# Side-chain swaps in a nanobody against the phosphocarrier protein HPr

Target, HPr from the Terrabacteria group: MRVETIIKHEIGLHARPAAMFVQSASKYQADICVTYNGKEANGKSLLSVLGLGITKNAPITIHAVGQDSQAALQELQALIDGNFGE

Starting nanobody, numbered sequentially along the chain: EVQLVESGGGLVQPGGSLRLSCTTSTSISNLLLLGWYRQAPGKQRELVASITIRGTLLYADSMKGRFTISRDNARNTVFLEMNNLTTEDTAVYYCNALRRVSPLRIENYWGQGTQVTVSS

In silico complex, binder last:
């Protein structure tokens, strides 16, 4: 299962937004992958996510595979749409 | 604490339609997401549809085109419109909400469920 979305946060997916993304993703058993500009990262690894260099208004794809993949994508989309609590 | 109250379940014939409602105890604008899950006997609870605070819709693939989620912010209500129902849609349908309770914690809330039975 996958979703395509846009990171609207002013600093992109870095610092606190990235940490919150990884923390939320890590709650789930599904494998979670983030794709940006042809690069892929493990969505449960802060260093991997930071390495994508996701900036404001970046279009990304989130892939989840596993029995709880629907719940994982639902929470991650909600987090993004809630602007990481900001 | 968020309280969720479902209504609108019942018995319907195959091919029929139902509209489920879920009323929240707080303003919908305070919730990151509202959604519907269902659980058939002997199966795991599964996502049906959800809508985020920004209005992004998520549907399970098998529900696409038959089910529609919508909300009425003024009435603190989320709806699930179900069309062309089959016996495979028989389940308890649960309202679900996500709320940020601290900077690093999101909590799930669930309603009591409403039974939908599709039978000739």
């Amino acid at each position: 299962m996958r979703v395509e979305t846009i990171i609207k946060h002013e600093i992109g997916l870095h610092a606190r937004p990235a940490a919150m993304f990884v923390q939320s993703a890590s709650k789930y058993q599904a494998d979670i992958c983030v794709t940006y500009n042809g690069k892929e990262a493990n969505g449960k690894s802060l260093l991997s996510v930071l390495g994508l260099g996701i900036t404001k208004n970046a279009p990304i794809t989130i892939h989840a595979v596993g029995q709880d993949s629907q719940a994982a994508l639902q929470e991650l989309q909600a987090l993004i749409d809630g602007n990481f609590g900001e | 604490e968020v309280q969720l109250v479902e209504s609108g379940g019942g018995l319907v014939q195959p091919g029929g339609s139902l509209r489920l409602s879920c009323t929240t105890s707080t303003s919908i604008s305070n919730l990151l997401l509202l959604g519907w899950y269902r659980q058939a006997p002997g199966k795991q609870r599964e996502l049906v549809a959800s809508i985020t605070i920004r209005g992004t819709l998520l549907y399970a693939d098998s529900m696409k085109g038959r089910f529609t989620i919508s909300r009425d912010n003024a009435r603190n209500t989320v709806f699930l419109e179900m069309n062309n129902l089959t016996t495979e849609d028989t389940a308890v349908y649960y309202c679900n909400a996500l709320r940020r309770v601290s900077p690093l914690r999101i909590e799930n809330y669930w309603g009591q469920g409403t039974q939908v039975t599709v039978s000739s």

All structures and binding effects described here are predicted by computation, not measured.

## R54F + R100M

With R54F + R100M, predicted affinity decreases relative to the starting nanobody, which serves as the reference. There, Arg54 in CDR2 forms a salt bridge with target Asp81, and Arg100 in CDR3 rests against target Gly85. The new design cannot be placed reliably on HPr. Losing the charge pair is a plausible cause, but the effects of the two swaps cannot be separated.

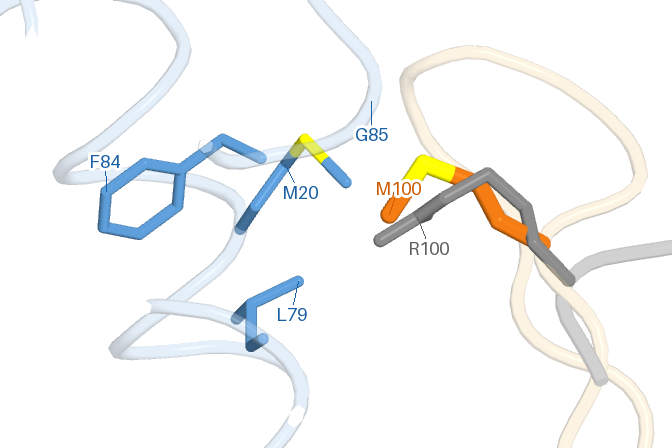
R100M beside target Met20, Leu79, Phe84 and Gly85, with the old side chain gray, the new one orange and target residues blue. Here and below, any dashes link polar atoms that lie close in one sampled model; the discussion ignores those that don't recur across predictions.

## L32V + N96V

The L32V + N96V design is expected to be a weaker binder. In the reference, Leu32 in CDR1 only grazes target Ala78 and Gly82, as Asn96 in CDR3 does target Gln74. The valines leave no well-defined complex, a result that such marginal contacts do not readily explain.

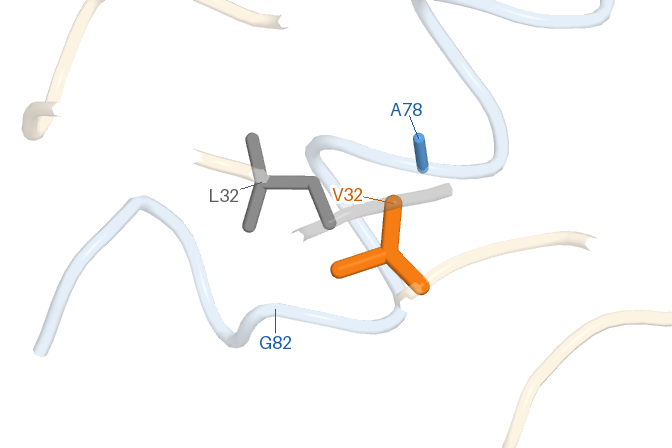
L32V near target Ala78 and Gly82.

## T56F + P103R

The modelled interface deteriorates with T56F + P103R. Binder Thr56 normally lies against target Gln77 and hydrogen-bonds to Asp81, while binder Pro103 brushes target Arg16 and Met20. Phenylalanine lacks the hydroxyl, and arginine could bring positive charge near Arg16. Either might explain why the binding geometry becomes uncertain.

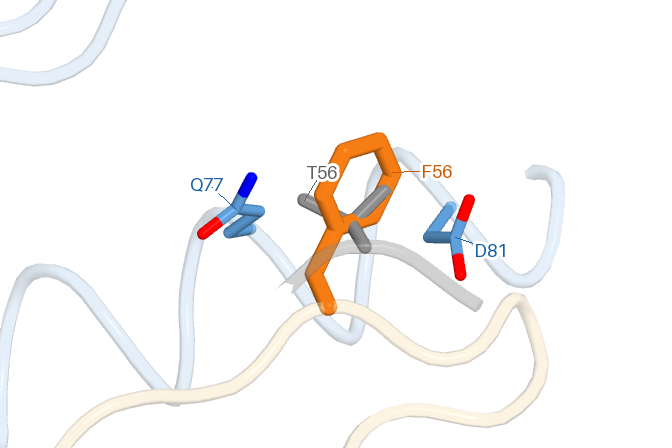
T56F with target Gln77 and Asp81.

## L33I + R54K

Predicted affinity decreases for L33I + R54K. The reference sets Leu33 against target Gln74 and Ala78 and pairs Arg54 with target Asp81. Although the swaps preserve hydrophobicity and charge, no dependable binding mode emerges, suggesting that shape matters at one or both positions.

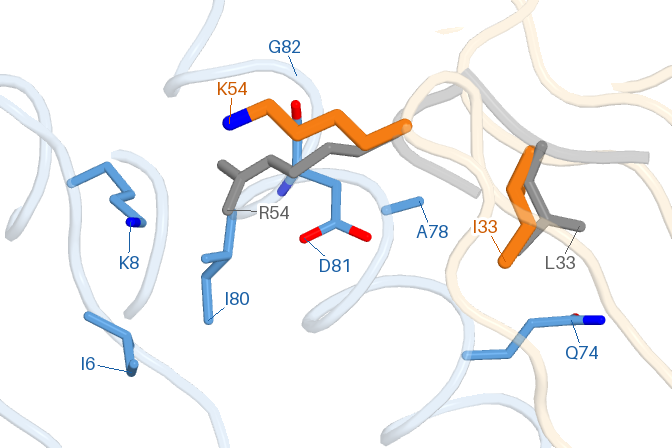
L33I + R54K overlaid on the reference pose, near target Gln74, Ala78 and Asp81.

## R105D

R105D leaves predicted affinity essentially unchanged. Neither arginine nor aspartate makes a lasting target contact from this CDR3 position, which probably explains why charge reversal is tolerated. Binder Thr52 loses its packing against target Gln77, and the swap is not adopted.

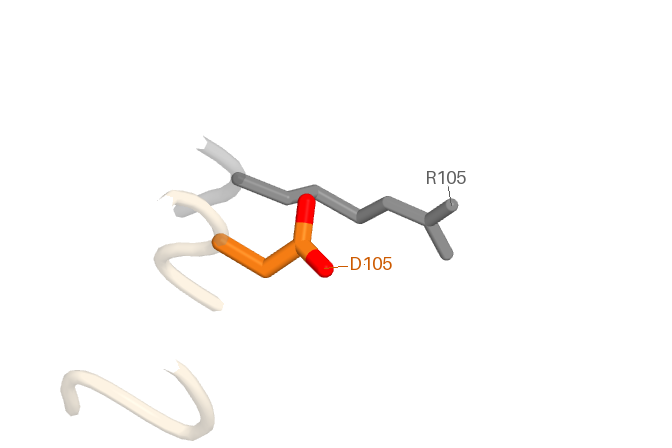
R105D, with no target residue close enough to draw.

## L98Q + L104R

Combining L98Q + L104R gives what is expected to be a weaker binder. In the reference CDR3, Leu98 leans on target Glu75, and Leu104 lightly touches target Met20 and Gln23. Both become polar, and the design finds no reliable placement, perhaps because the loop needs nonpolar surface at one or both sites.

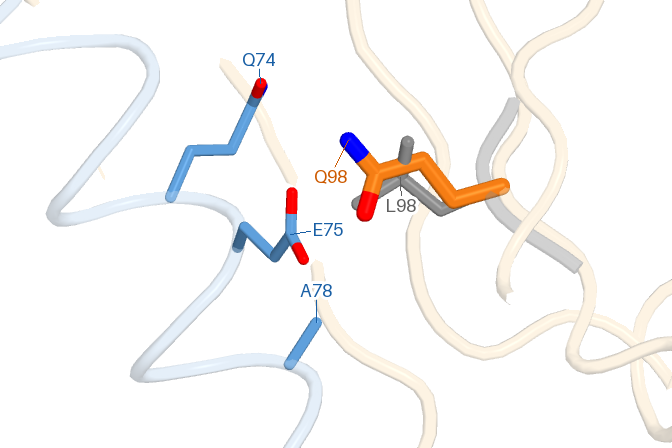
L98Q overlaid on the reference pose, with target Gln74, Glu75 and Ala78.

## T56H

With T56H alone, the modelled interface deteriorates. Binder Thr56 touches target Gln77 and hydrogen-bonds to Asp81, whereas the histidine design has no clear bound arrangement. Histidine can also form hydrogen bonds, so its bulk or geometry may be at fault, consistent with the design containing Phe56.

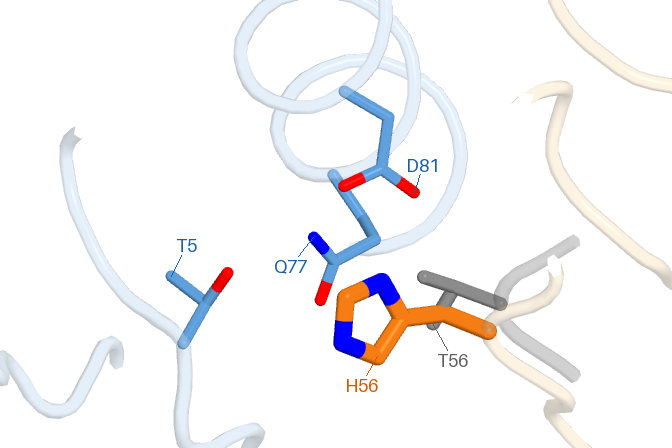
T56H beside target Thr5, Gln77 and Asp81.

## R54E + R100Y

R54E + R100Y decreases predicted affinity. Glutamate replaces the salt-bridge partner of target Asp81, and tyrosine replaces the arginine lying against target Gly85. Repulsion between the acids could account for the poorly defined complex, though the tyrosine may contribute. The starting nanobody remains the reference.

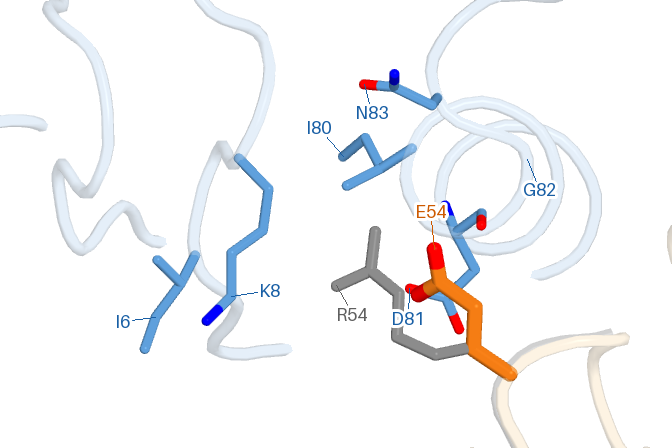
R54E overlaid on the reference pose, near target Lys8, Ile80 and Asp81.

## R100I

With R100I, predicted affinity increases greatly, and this design becomes the reference. Where Arg100 touched target Gly85, Ile100 packs against target Met20 and Phe84, a nonpolar patch that appears better suited to a branched hydrocarbon than to a charged side chain.

Elsewhere, binder Leu32 settles onto target Ala78 and Leu79, and binder Thr52 onto Ala78. In the framework, Tyr37 loses its contacts with target Gln74, and Leu47 its backbone hydrogen bond to target Gln70. The new packing seems to outweigh these losses.

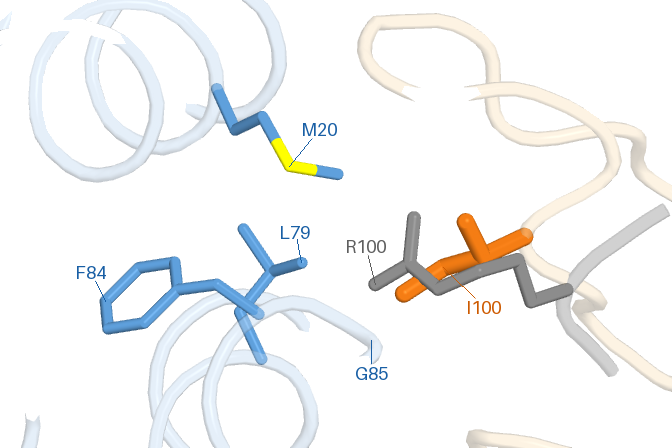
R100I among target Met20, Leu79, Phe84 and Gly85.

## L31I + N108Y

The modelled interface improves with L31I + N108Y, and both swaps enter the reference. Binder Asn108 had no stable partner on HPr, but Tyr108 lies against target Glu75 and hydrogen-bonds to it. Binder position 31 makes no lasting contact either way, so tyrosine is the likelier contributor, although it is not tested alone.

Binder Tyr37 also regains its hydrogen bond to target Gln74. Binder Ile106 shifts from target Met20 to Glu75, while binder Leu98 leaves Glu75.

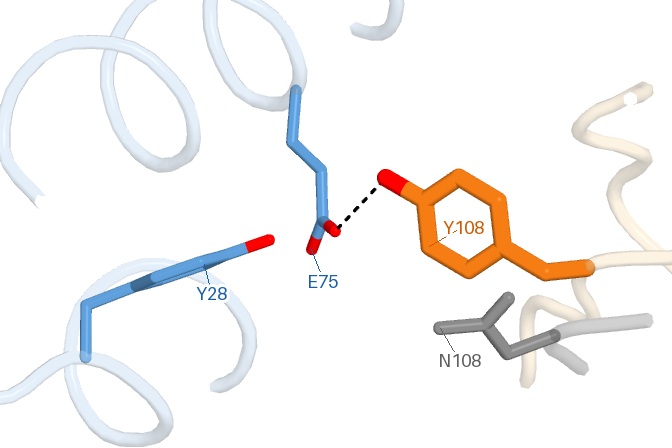
N108Y with target Tyr28 and Glu75.

## I53E + L58H

The I53E + L58H design is expected to be a much weaker binder. In the reference CDR2, Ile53 rests on target Asp81, and Leu58 on target Gln70 and Gln74. No trustworthy complex is obtained after the swaps. An acid beside Asp81 may be repelled, and histidine may fit poorly in leucine's place.

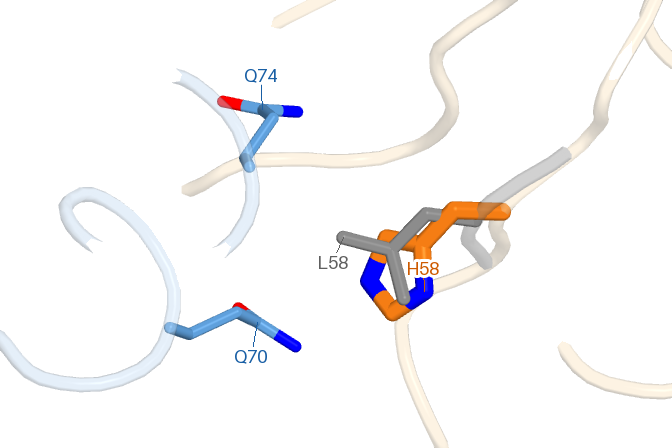
L58H overlaid on the reference pose, with target Gln70 and Gln74.

## I53G + Y108W

Predicted affinity decreases sharply with I53G + Y108W. Binder Gly53 loses isoleucine's contact with target Asp81, while Trp108 hydrogen-bonds to target Tyr28 and Glu75 but lacks tyrosine's packing. Binder Leu98 returns to Glu75, yet binder Leu58 and Ile100 release target Gln70 and Phe84, respectively. Reduced packing or a more flexible CDR2 may outweigh the added hydrogen bond.

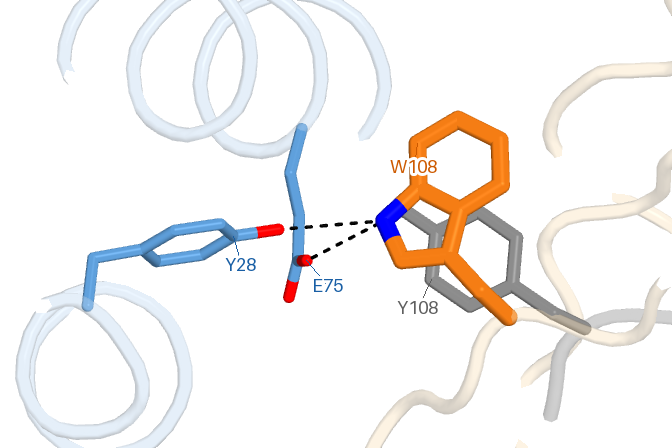
Y108W beside target Tyr28 and Glu75.

## S50V

S50V makes the modelled interface deteriorate severely. In the current reference, binder Ser50 hydrogen-bonds to target Gln74. Valine is bulkier and has no hydroxyl, and the nanobody's position on HPr becomes uncertain. This single swap points to a need for a small polar side chain here.

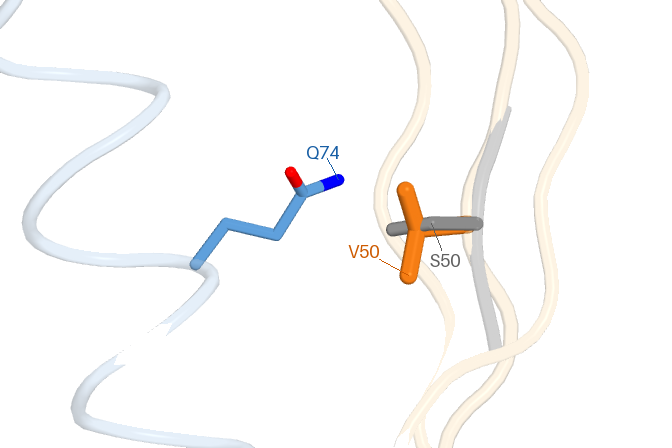
S50V overlaid on the reference pose, next to target Gln74.

## R105D + Y108R

With R105D + Y108R, the nanobody is expected to be a stronger binder and becomes the reference. Binder Arg108 trades tyrosine's contacts with target Glu75 for hydrogen bonds to target Tyr28, Gln74 and the backbone of Ala71. Binder Asp105 merely skims target Met20 and Gln23. Since R105D alone was neutral in the starting nanobody, arginine's reach and multiple hydrogen-bond donors probably matter more.

Binder Tyr37 recovers its packing on target Gln74, and binder Leu47 its backbone bond to target Gln70. In CDR2, Leu58 moves from target Gln70 and Gln74 to Gln77, and Ile53 leaves target Asp81.

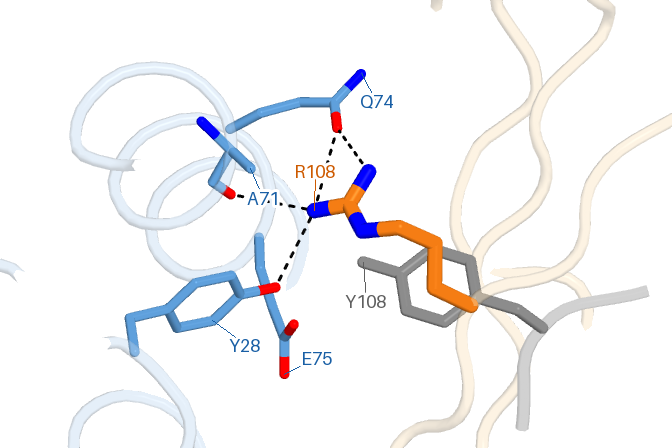
Y108R among target Tyr28, Ala71, Gln74 and Glu75.

## L32I + R108G

L32I + R108G brings a large decrease in predicted affinity. Binder Ile32 keeps leucine's contacts with target Ala78 and Leu79, but Gly108 loses all of arginine's hydrogen bonds, making it the likelier cause. Framework Tyr37 and Leu47 also lose their bonds to target Gln74 and Gln70, and extra packing by CDR2 does not compensate.

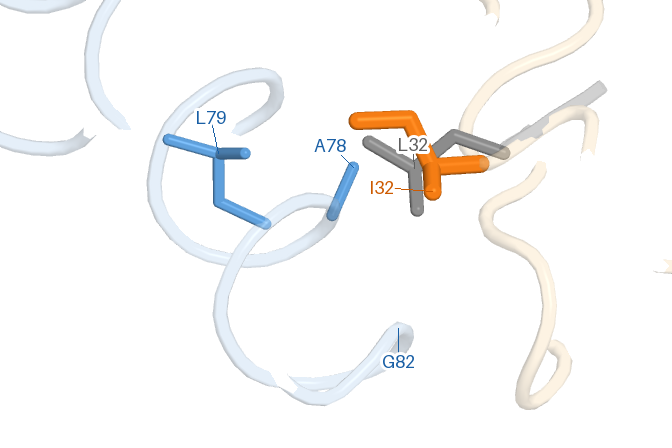
L32I with target Ala78, Leu79 and Gly82.

## I106M

The modelled interface deteriorates markedly with I106M. Binder Ile106 nestles against target Met20, Glu75 and Leu79 and makes a backbone hydrogen bond to target Lys27. Methionine retains only the Glu75 contact. The framework bonds to target Gln74 and Gln70 also disappear, although binder Ile53, Leu58 and Ile100 gain packing. Both side chains are hydrophobic, so isoleucine's compact, branched shape appears to be what counts.

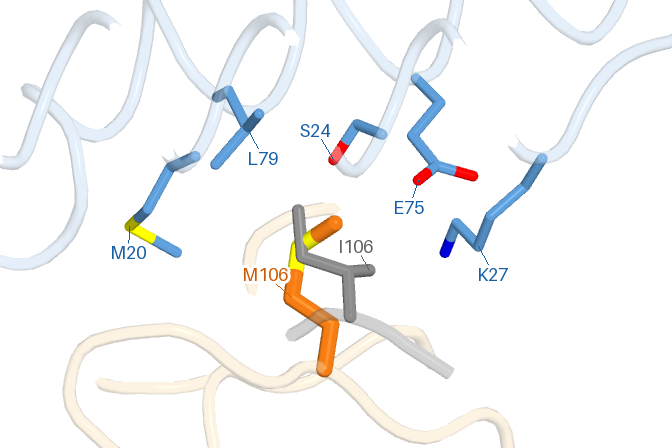
I106M near target Met20, Lys27, Glu75 and Leu79.

## L104E

The L104E design is expected to be a far weaker binder. In the reference, Leu104 covers target Ala19 and Met20, whereas the glutamate design has no convincing fit. Placing a carboxylate against these nonpolar side chains probably costs hydration with little in return.

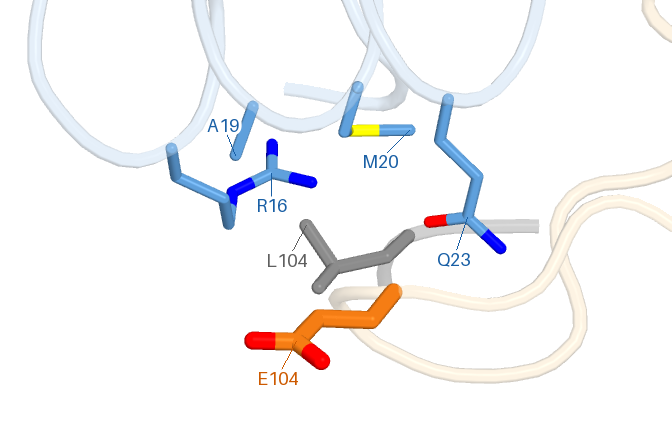
L104E beside target Arg16, Ala19, Met20 and Gln23.

## R54E + P103H

For R54E + P103H, predicted affinity decreases steeply, and the reference stands. Binder Arg54 now lies against target Asp81 and hydrogen-bonds to its backbone, while binder Pro103 makes a backbone hydrogen bond to target Arg16. Glutamate cannot donate arginine's bond, and histidine removes proline's restraint on the loop. Either could explain why the bound geometry is unresolved.

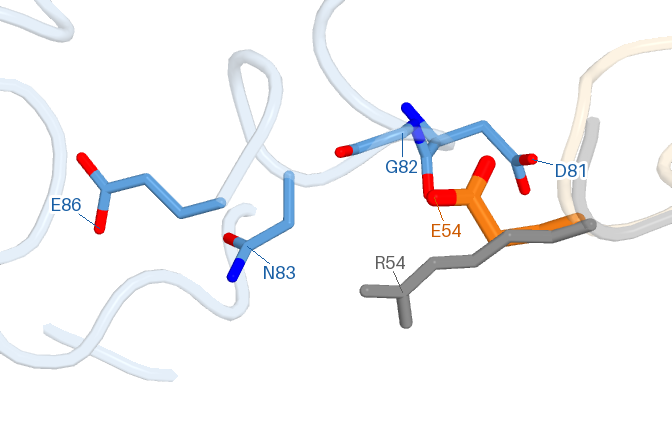
R54E overlaid on the reference pose, with target Asp81, Gly82, Asn83 and Glu86.

## The resulting nanobody

The best design carries L31I + R100I + R105D + N108R. Its interface is modelled with confidence, and it is expected to be a much stronger binder than the starting nanobody.

Final sequence: EVQLVESGGGLVQPGGSLRLSCTTSTSISNILLLGWYRQAPGKQRELVASITIRGTLLYADSMKGRFTISRDNARNTVFLEMNNLTTEDTAVYYCNALRIVSPLDIERYWGQGTQVTVSS

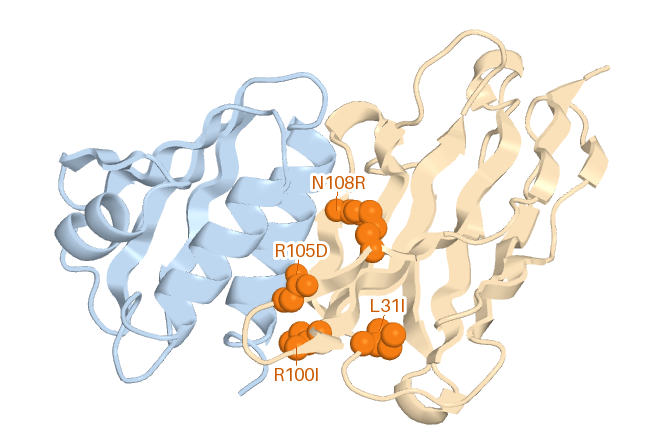
The whole final complex, with HPr pale blue, the nanobody pale orange and side chains that differ from the start as orange spheres.

## What HPr asks of a binder

The predictions favor aliphatic CDR3 side chains around target Met20: isoleucine at binder positions 100 and 106 and leucine at 104, each supported by a single swap. Binder Leu32 and Leu33 continue this nonpolar surface over target Ala78, with Leu32 also reaching Leu79.

Around target Gln74, they favor hydrogen bonding from a small Ser50, the framework Tyr37 and a long donor at binder position 108, where arginine features in the best design. Target Asp81 is served by binder Thr52, Arg54 and Thr56. Every design that replaces Arg54 fares worse, though each also carries another swap.

The changes to avoid, by these predictions, are charge at binder position 104, methionine at 106, valine at 50 and rings at 56. Paired swaps also caution against acids facing target Asp81 and against glycine at binder positions 53 or 108.